Mutating a three-helix minibinder against a Copia-like retrotransposon N-terminal domain, residue by residue

The target is a Retrotransposon Copia-like N-terminal domain-containing protein from the mimosoid clade (legumes), and the sequence may be one domain of it: MASDSTSAQTQQTSTQTQPTTSPSIASAIPIPSTDLSSPYYIHPNENPALVLVAPPLDGQNYHGWARAMRMALLSKNKLQFVDGSLLPPPSSDPIFPIWQRCNNLVQGWLMRSISPTIAMSILWFDTAHEIWNDLRSRFS
The binder is a 72-residue minibinder, and this is the starting design: SYKDEILRLIKKYAPEAPLDEELAARLQKNILNFYKTVVETDNPDAREDAEDFIFEFLERFMAAVRAERERQ

Here is the predicted structure of the unmutated complex.
Amino acid sequence: MASDSTSAQTQQTSTQTQPTTSPSIASAIPIPSTDLSSPYYIHPNENPALVLVAPPLDGQNYHGWARAMRMALLSKNKLQFVDGSLLPPPSSDPIFPIWQRCNNLVQGWLMRSISPTIAMSILWFDTAHEIWNDLRSRFS
Amino acid sequence: SYKDEILRLIKKYAPEAPLDEELAARLQKNILNFYKTVVETDNPDAREDAEDFIFEFLERFMAAVRAERERQ
């Protein structure tokens, strides 16, 4: 009864005989965490405890802080984790653990560059994108 | 395991913290997630930096919890 799973086998063995060297191999799921240009790449020597922006966000300096943080995240190739262009995949997606590791890294960097009382208020968010939007909503 | 290490750090730096169960779970989750990113890097300084940050974070978090409870 598994017609969808057997149709690929039938297509490989029947008249049109799709060659095993098809271009779809080039589009096969790469390992994005090993691609230096990928937003999922984390340098082996990366420091998750690094302070990216000083002075920390304190409710009086949002615009300067936000500009500096955007530039720092861009230089780390992680801006997409806060700007809404790289949203969390479904938890069942194989890419989810790779996405989550990067999201945790960006959350940590945000927390290190935010004053302590503000940092306490954002513990309840699960994504760097949510934190970014909350800070913009409250302090911009 | 990461859970045991996180519990050890909480015990070391905030041994008498009066945390409710949900707040404690959120705190533990956040610290665990951060510590996982540190363990997954090859930066030899990152572990020491992370433990210092976790200490500072726990102190500041507990100060905020105490201040909130005193306002009530």

Nothing here was measured at the bench: the structures and the binding outcomes are all computed.

The modeled site on the target has two helical stretches, R101 to R112 and A119 to W124, with loops around P44 to A49, I114 to T117 and F125 to D126. Much of it is greasy (P48, A49, L105, M111, M120, L123, W124), with charge at R101, R112 and D126.

The starting binder covers it with helix 2, helix 3 and the loop between them. On helix 2, E22, L23 and R26 pack on the target's W124, R26 and K29 form salt bridges with D126, and F34, T37 and V38 sit on P48. E40 pairs with R101. In the loop, D42 and N43 hold the target's 44-45 stretch. On helix 3, D49 H-bonds to N47, while F53, F57 and F61 cover M111, M120 and L123. R60 packs on P116 and A64 on M120. Below, "the reference" means the best design so far.

The first mutant is L19→Y, in the loop before helix 2. The binder bearing it is predicted to engage the target more tightly than the reference does, so Y19 stays in. The contacts don't explain why: neither leucine nor tyrosine has a steady contact with the target here. The only change listed is elsewhere, where the binder's T41 stops packing on the target's E46.

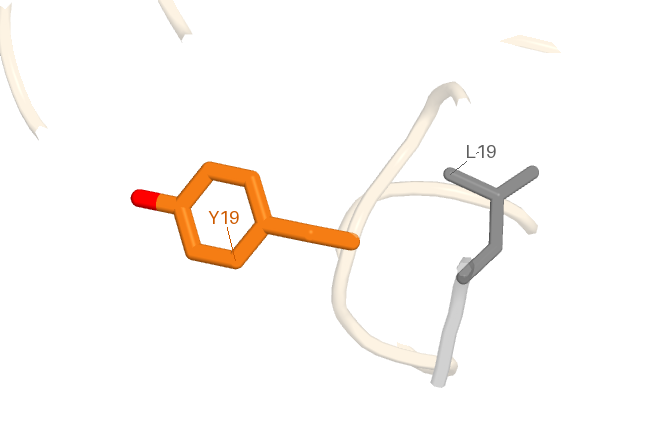
Close-up of L19→Y, old side chain gray and new one orange; no target residue (these would be blue) is close enough to be drawn. Throughout, dashed lines are the polar contacts of just the one model drawn; the description keeps to bonds found in a majority of the models.

Next is A50→G, on helix 3. The modeled complex suggests that this mutation, versus the reference, loosens binding to the target, so A50 stays. Both residues only brush the target's A49. Elsewhere T41 gains an H-bond to the backbone of E46, while T37 loses N104 and E40 loses its packing on R101. Glycine has no side chain and makes a helix more flexible, which probably costs more than the small contact at A49 would suggest.

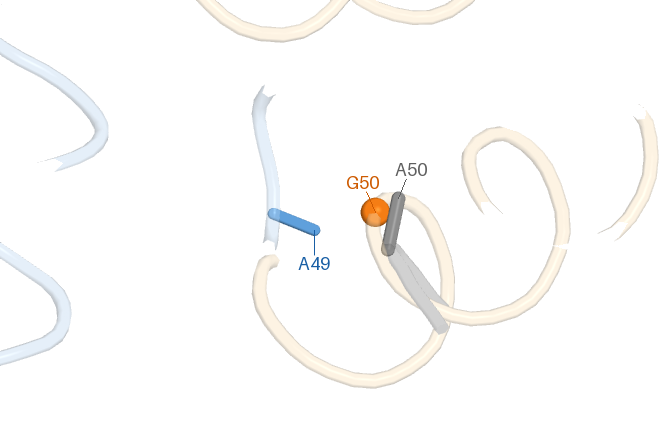
Close-up of A50→G beside the target's A49.

Now a double mutant, N43→H + D49→F. With this pair, the binder likely ranks far below the reference, which is kept. In the reference, N43 packs on the target's N45 and H-bonds to its backbone, and D49 H-bonds to N47. The model can't place the mutant with any confidence, so there are no new contacts to read. One plausible reason is that bulky, greasy phenylalanine can't replace aspartate's polar contact with N47, but the pair doesn't show which mutation does the harm.

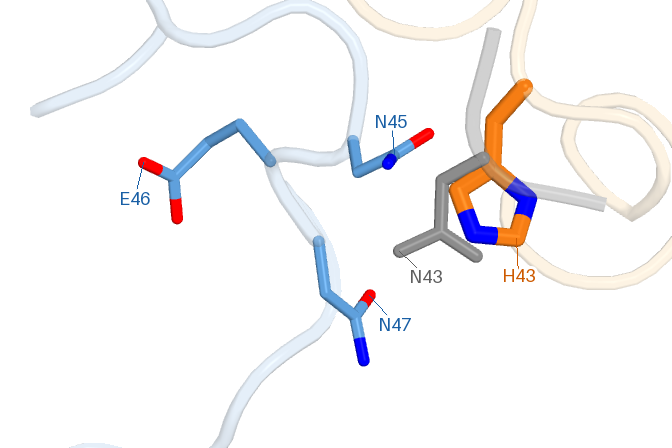
Close-up of N43→H, with the target's N45, E46 and N47.

The same two positions get smaller changes in N43→S + D49→E. If I had to sum up the predicted effect on binding in a word, it'd be worse, and the reference stands. S43 has no steady contact, so N43's hold on the target's N45 is gone. E49 gives up N47 but packs on A49 and forms a salt bridge with R112. T41 moves from P48 to N47, D42 loses its backbone pairing with P44, and E40 no longer packs on R101. Serine is probably too short to do asparagine's job, and the new salt bridge doesn't make up for the overall loss.

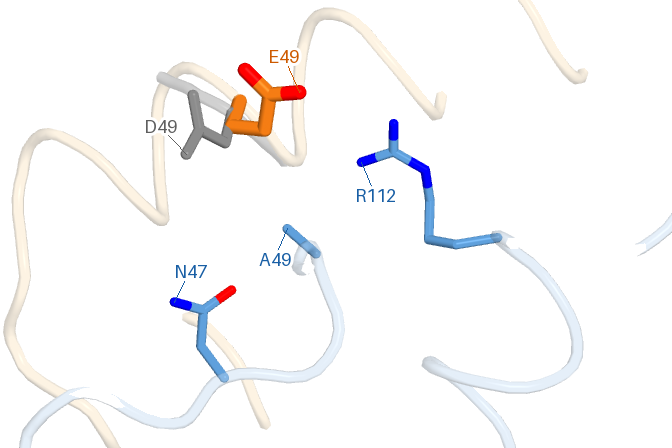
Close-up of D49→E, with the target's N47, A49 and R112.

T37→V + R60→F changes one residue on each of the two binding helices. Predicted binding improves over the reference, and both mutations are carried forward. T37 packs on P48 and N104; V37 keeps those and adds R101 and L105. R60 packs only on P116, while F60 also reaches M111 and A119. The whole pose shifts, with F34 picking up Q107 and M111 but leaving A49, and E40 and N30 each losing a packing contact. Greasier side chains probably suit this greasy surface better, though the pair can't be split into separate credits.

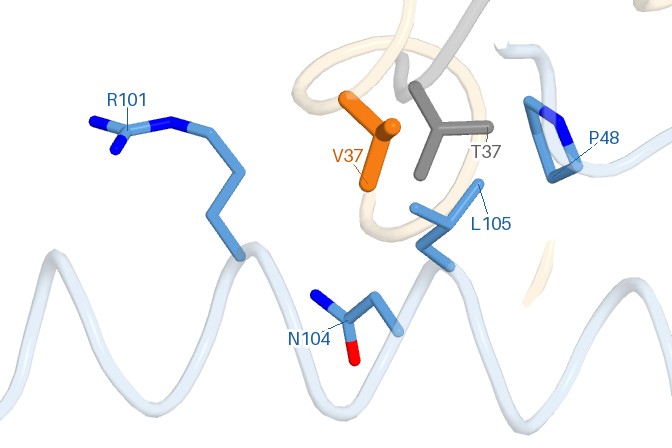
Close-up of T37→V, with the target's P48, R101, N104 and L105.

With valine now at 37, the next mutant is E22→Y + V37→W. The binder bearing both is predicted to engage the target far less tightly than the reference does, so neither is kept. E22 packs on W124, and V37 sits among P48, R101, N104 and L105. The mutant has no trustworthy pose. Tryptophan is much larger than valine and may simply not fit among those four residues, but E22→Y could share the blame.

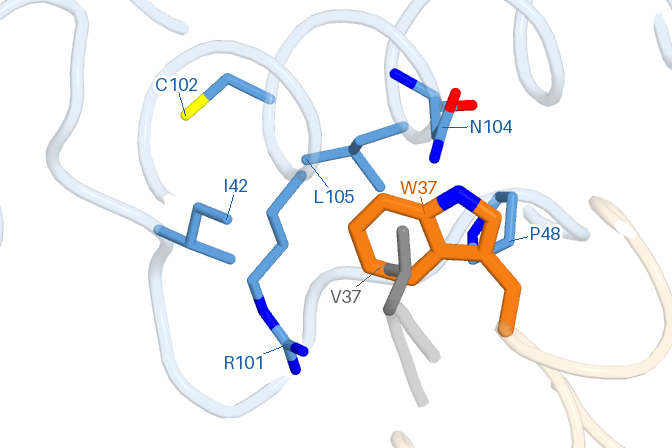
Close-up of V37→W, with the target's I42, P48, R101, C102, N104 and L105.

N33→D is a single mutation in the middle of helix 2. The modeled complex suggests that it does not noticeably change binding to the target, and the reference keeps N33. Asparagine packs on the target's N104, and so does aspartate. The two are nearly the same size, so the added negative charge seems to matter little here.

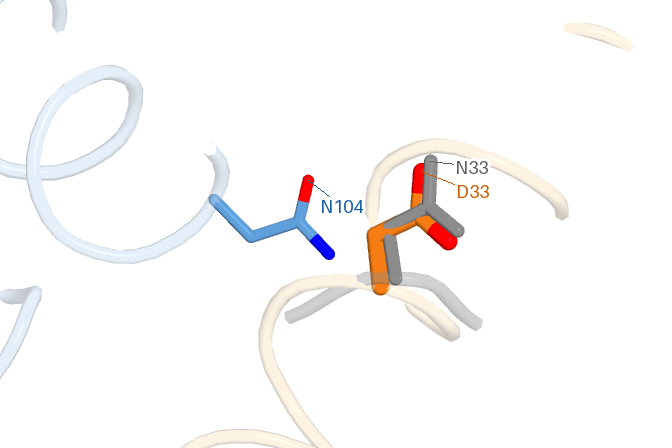
Close-up of N33→D beside the target's N104.

F57→L + V65→S trims two greasy residues on helix 3. With this pair, the binder likely ranks far below the reference, which stays. F57 packs on P48, A49, G108 and R112, and V65 packs on M120. No reliable pose comes out for the mutant. Leucine is greasy but smaller and not aromatic, and serine is polar, so both probably cover the surface less well. Which one matters more is not shown.

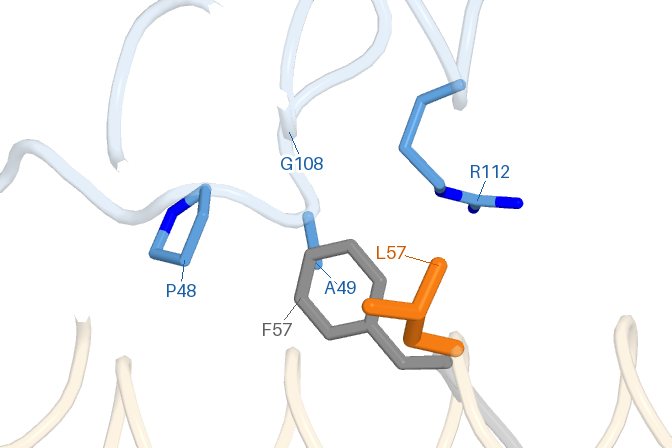
Close-up of F57→L, the mutant laid onto the earlier design's pose, with the target's P48, A49, G108 and R112.

F55→I + A64→I goes the other way at position 64, from small to large. In a word, the predicted effect is better, and both isoleucines join the reference. Residue 55 has no steady contact before or after. A64 packs only on P116, whereas I64 packs on P116, A119, M120 and L123. There are losses too: R26 drops its H-bond to the backbone of W124, F60 leaves A119 and V65 leaves M120. The larger greasy side chain at 64 is the likeliest reason for the gain, though F55→I was never tried without it.

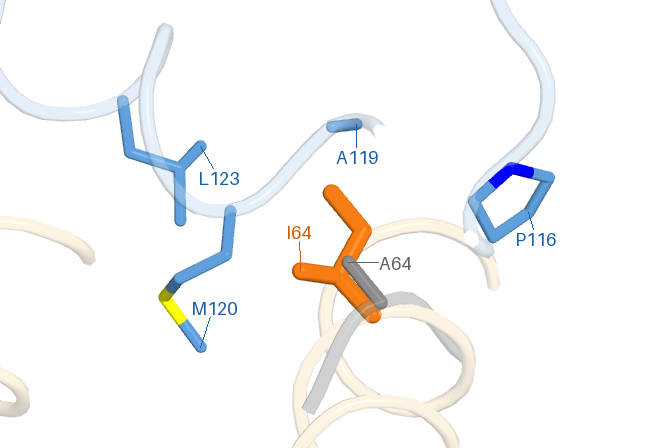
Close-up of A64→I, with the target's P116, A119, M120 and L123.

K3→R + F53→I: predicted binding improves over the reference, and both mutations are kept. The contacts say little about why. Residue 3, on helix 1, has no steady contact as lysine or arginine. F53 packs on the target's N47 and A49, and I53 packs on the same two. The one listed change elsewhere is a loss, F34's packing on N104. I'd conclude only that isoleucine is an acceptable greasy side chain at 53.

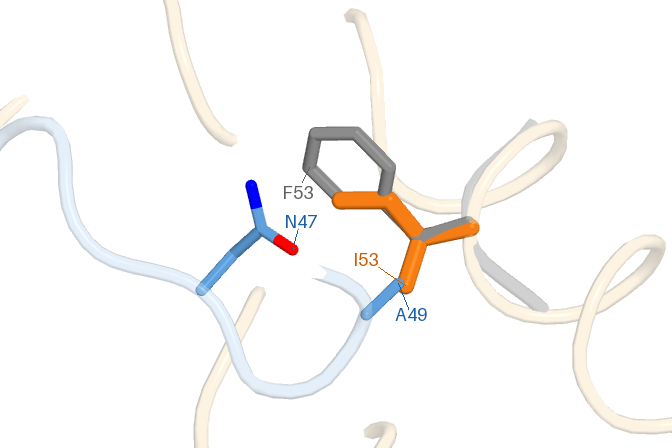
Close-up of F53→I, with the target's N47 and A49.

A50→G comes back, this time as K36→D + A50→G. The binder bearing both is predicted to engage the target less tightly than the reference does, and neither is adopted. Residue 36 only grazes R101, with lysine or with aspartate, and residue 50 has no steady contact either way. F34, I53 and E56 each gain some packing, while E40 loses its backbone H-bond to R101. A glycine in the middle of helix 3 is again a reasonable suspect, but K36→D isn't cleared.

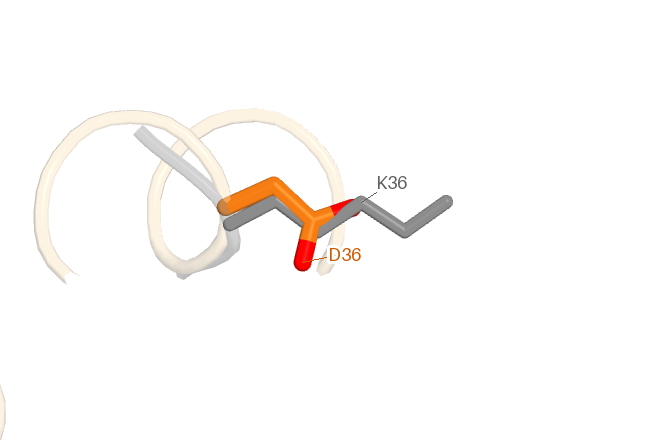
Close-up of K36→D; no target residue is close enough to be drawn.

N33→D + D42→P pairs the earlier aspartate with a proline in the loop. The modeled complex suggests that the pair leaves binding to the target about where the reference has it, so the reference doesn't change. D33 still packs on N104. D42 has no steady contact in this pose, and P42 just grazes the target's P44. T41 gains packing on the target's I42, while V37's backbone loses its H-bond to R101. Those small changes may roughly cancel.

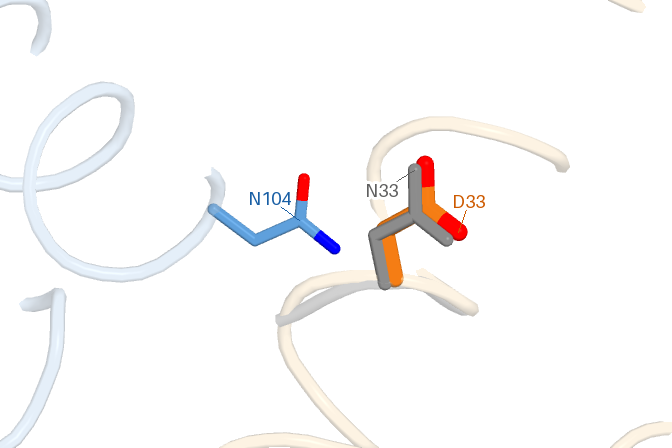
Close-up of N33→D, in the mutant that also carries D42→P, beside the target's N104.

F34→V + D49→E comes next. With both in place, the binder likely ranks alongside the reference, which is retained. F34 packs on P48, Q107, G108 and M111, and V34 keeps only P48. Meanwhile F57 gains M111 and F60 gains A119, which perhaps makes up for the smaller side chain. Residue 49 has no steady contact as either acid, unlike in the starting pose.

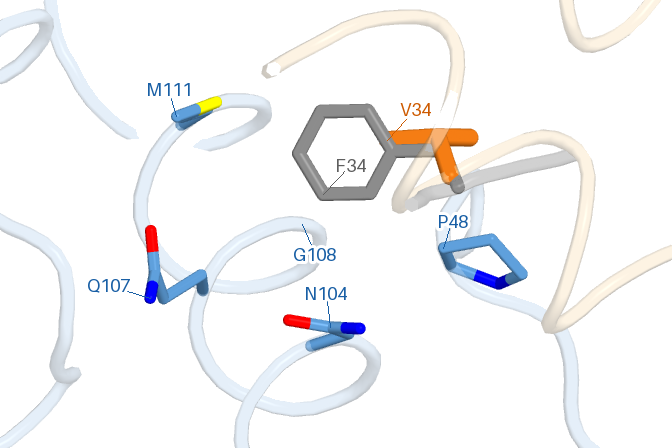
Close-up of F34→V, with the target's P48, N104, Q107, G108 and M111.

N30→R + N33→D alters two neighboring turns of helix 2. In a word, the predicted effect is neutral, and the reference stays as it is. N30's side chain H-bonds to the backbone of L123. R30 gives that up for H-bonds to Q107 and to the backbone of F125, but K29 loses its salt bridge with D126. D33 packs on N104 as before. The new polar contacts probably just offset the lost ones.

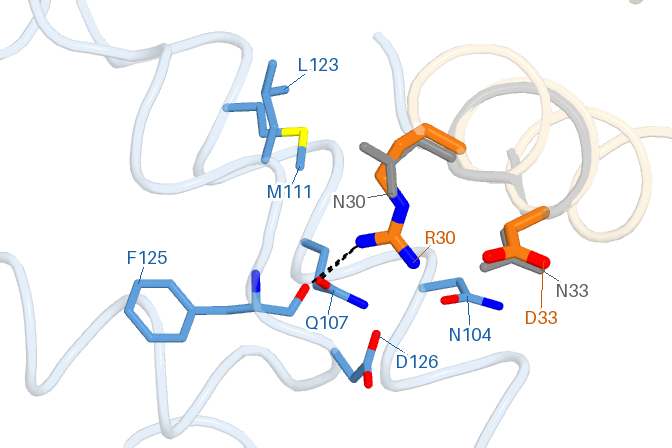
Close-up of N30→R + N33→D, with the target's N104, Q107, M111, L123, F125 and D126.

T41→Y + F60→V: predicted binding deteriorates sharply versus the reference, and neither mutation is kept. T41 only grazes P44 and R101, whereas F60 packs on M111 and P116. The model finds no dependable pose for the mutant. Valine is smaller than phenylalanine and probably covers M111 and P116 less well, while tyrosine may be too bulky for the loop. The pair leaves both options open.

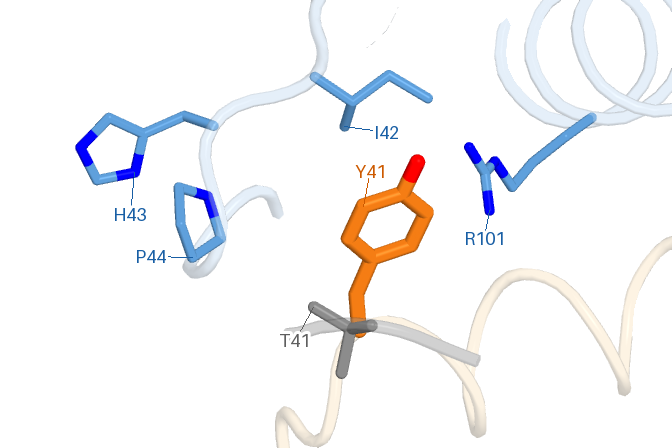
Close-up of T41→Y, with the target's I42, H43, P44 and R101.

R26→Y + V37→Q touches two well-connected residues on helix 2. The binder bearing both is predicted to engage the target far less tightly than the reference does, so both are dropped. R26 forms a salt bridge with D126, H-bonds to the backbone of L123, W124 and F125, and packs on L123 and W124. V37 packs on P48, N104 and L105. Again there is no pose to trust. Tyrosine can't supply arginine's positive charge, and glutamine puts a polar group where a greasy one sits; either could hurt.

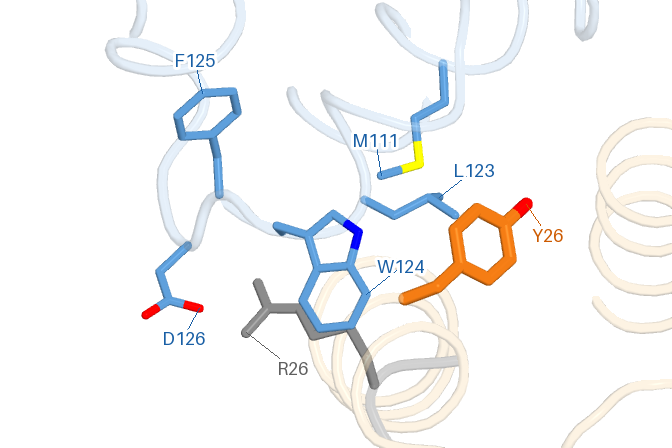
Close-up of R26→Y, the mutant laid onto the earlier design's pose, with the target's M111, L123, W124, F125 and D126.

V37→Y + F57→Y puts tyrosine at two positions that both touch P48. The modeled complex suggests that the pair, versus the reference, greatly loosens binding to the target, and the reference stands. V37 also packs on N104 and L105, and F57 on A49, G108 and R112. The mutant's pose is too uncertain to interpret. Tyrosine is larger than valine and more polar than phenylalanine, so either swap may be a poor match.

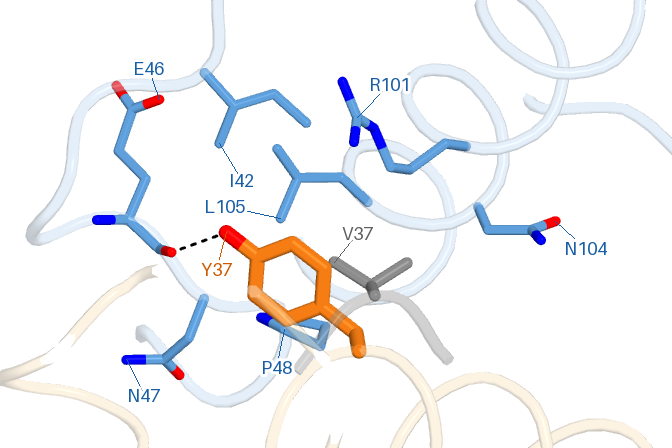
Close-up of V37→Y, with the target's I42, E46, N47, P48, R101, N104 and L105.

So the overall best is the reference as it stood after K3→R + F53→I. It carries seven mutations (K3→R, L19→Y, T37→V, F53→I, F55→I, R60→F and A64→I) and is predicted to bind far better than the start: SYRDEILRLIKKYAPEAPYDEELAARLQKNILNFYKVVVETDNPDAREDAEDIIIEFLEFFMAIVRAERERQ

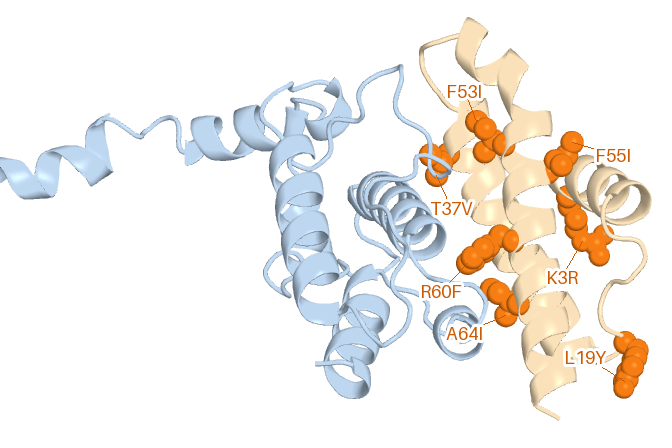
The whole final complex, target pale blue and binder pale orange, with the side chains that differ from the start as orange spheres.

What does this target want from a binder, going by the predictions? They favor a greasy face across helices 2 and 3. Position 37 looks best with a compact greasy residue: valine came in with a gain, while tryptophan, glutamine and tyrosine all sit in mutants that fall far behind, each with a partner mutation. At 57, keep phenylalanine, since the leucine and tyrosine pairs both do badly. At 60, phenylalanine is favored over arginine and probably over valine. At 64, a large greasy side chain is favored over alanine, as it reaches P116, A119, M120 and L123. Isoleucine is fine at 53, and 34 seems to tolerate valine.

The polar end needs charge. R26 is the residue I'd protect, for its salt bridge with D126 and its H-bonds to the target's backbone, though its only test was alongside V37→Q. K29 also pairs with D126, but losing that contact is tolerated when R30 brings new ones. N33 can be asparagine or aspartate.

As for what to avoid, glycine at 50 is the clearest case, worse alone and worse again with K36→D. Be wary of changing N43 and D49 together, although D49→E is harmless in the later pose when paired with F34→V. Finally, Y19 is predicted to help with no contact to show for it, so a contact list alone won't find every useful mutation.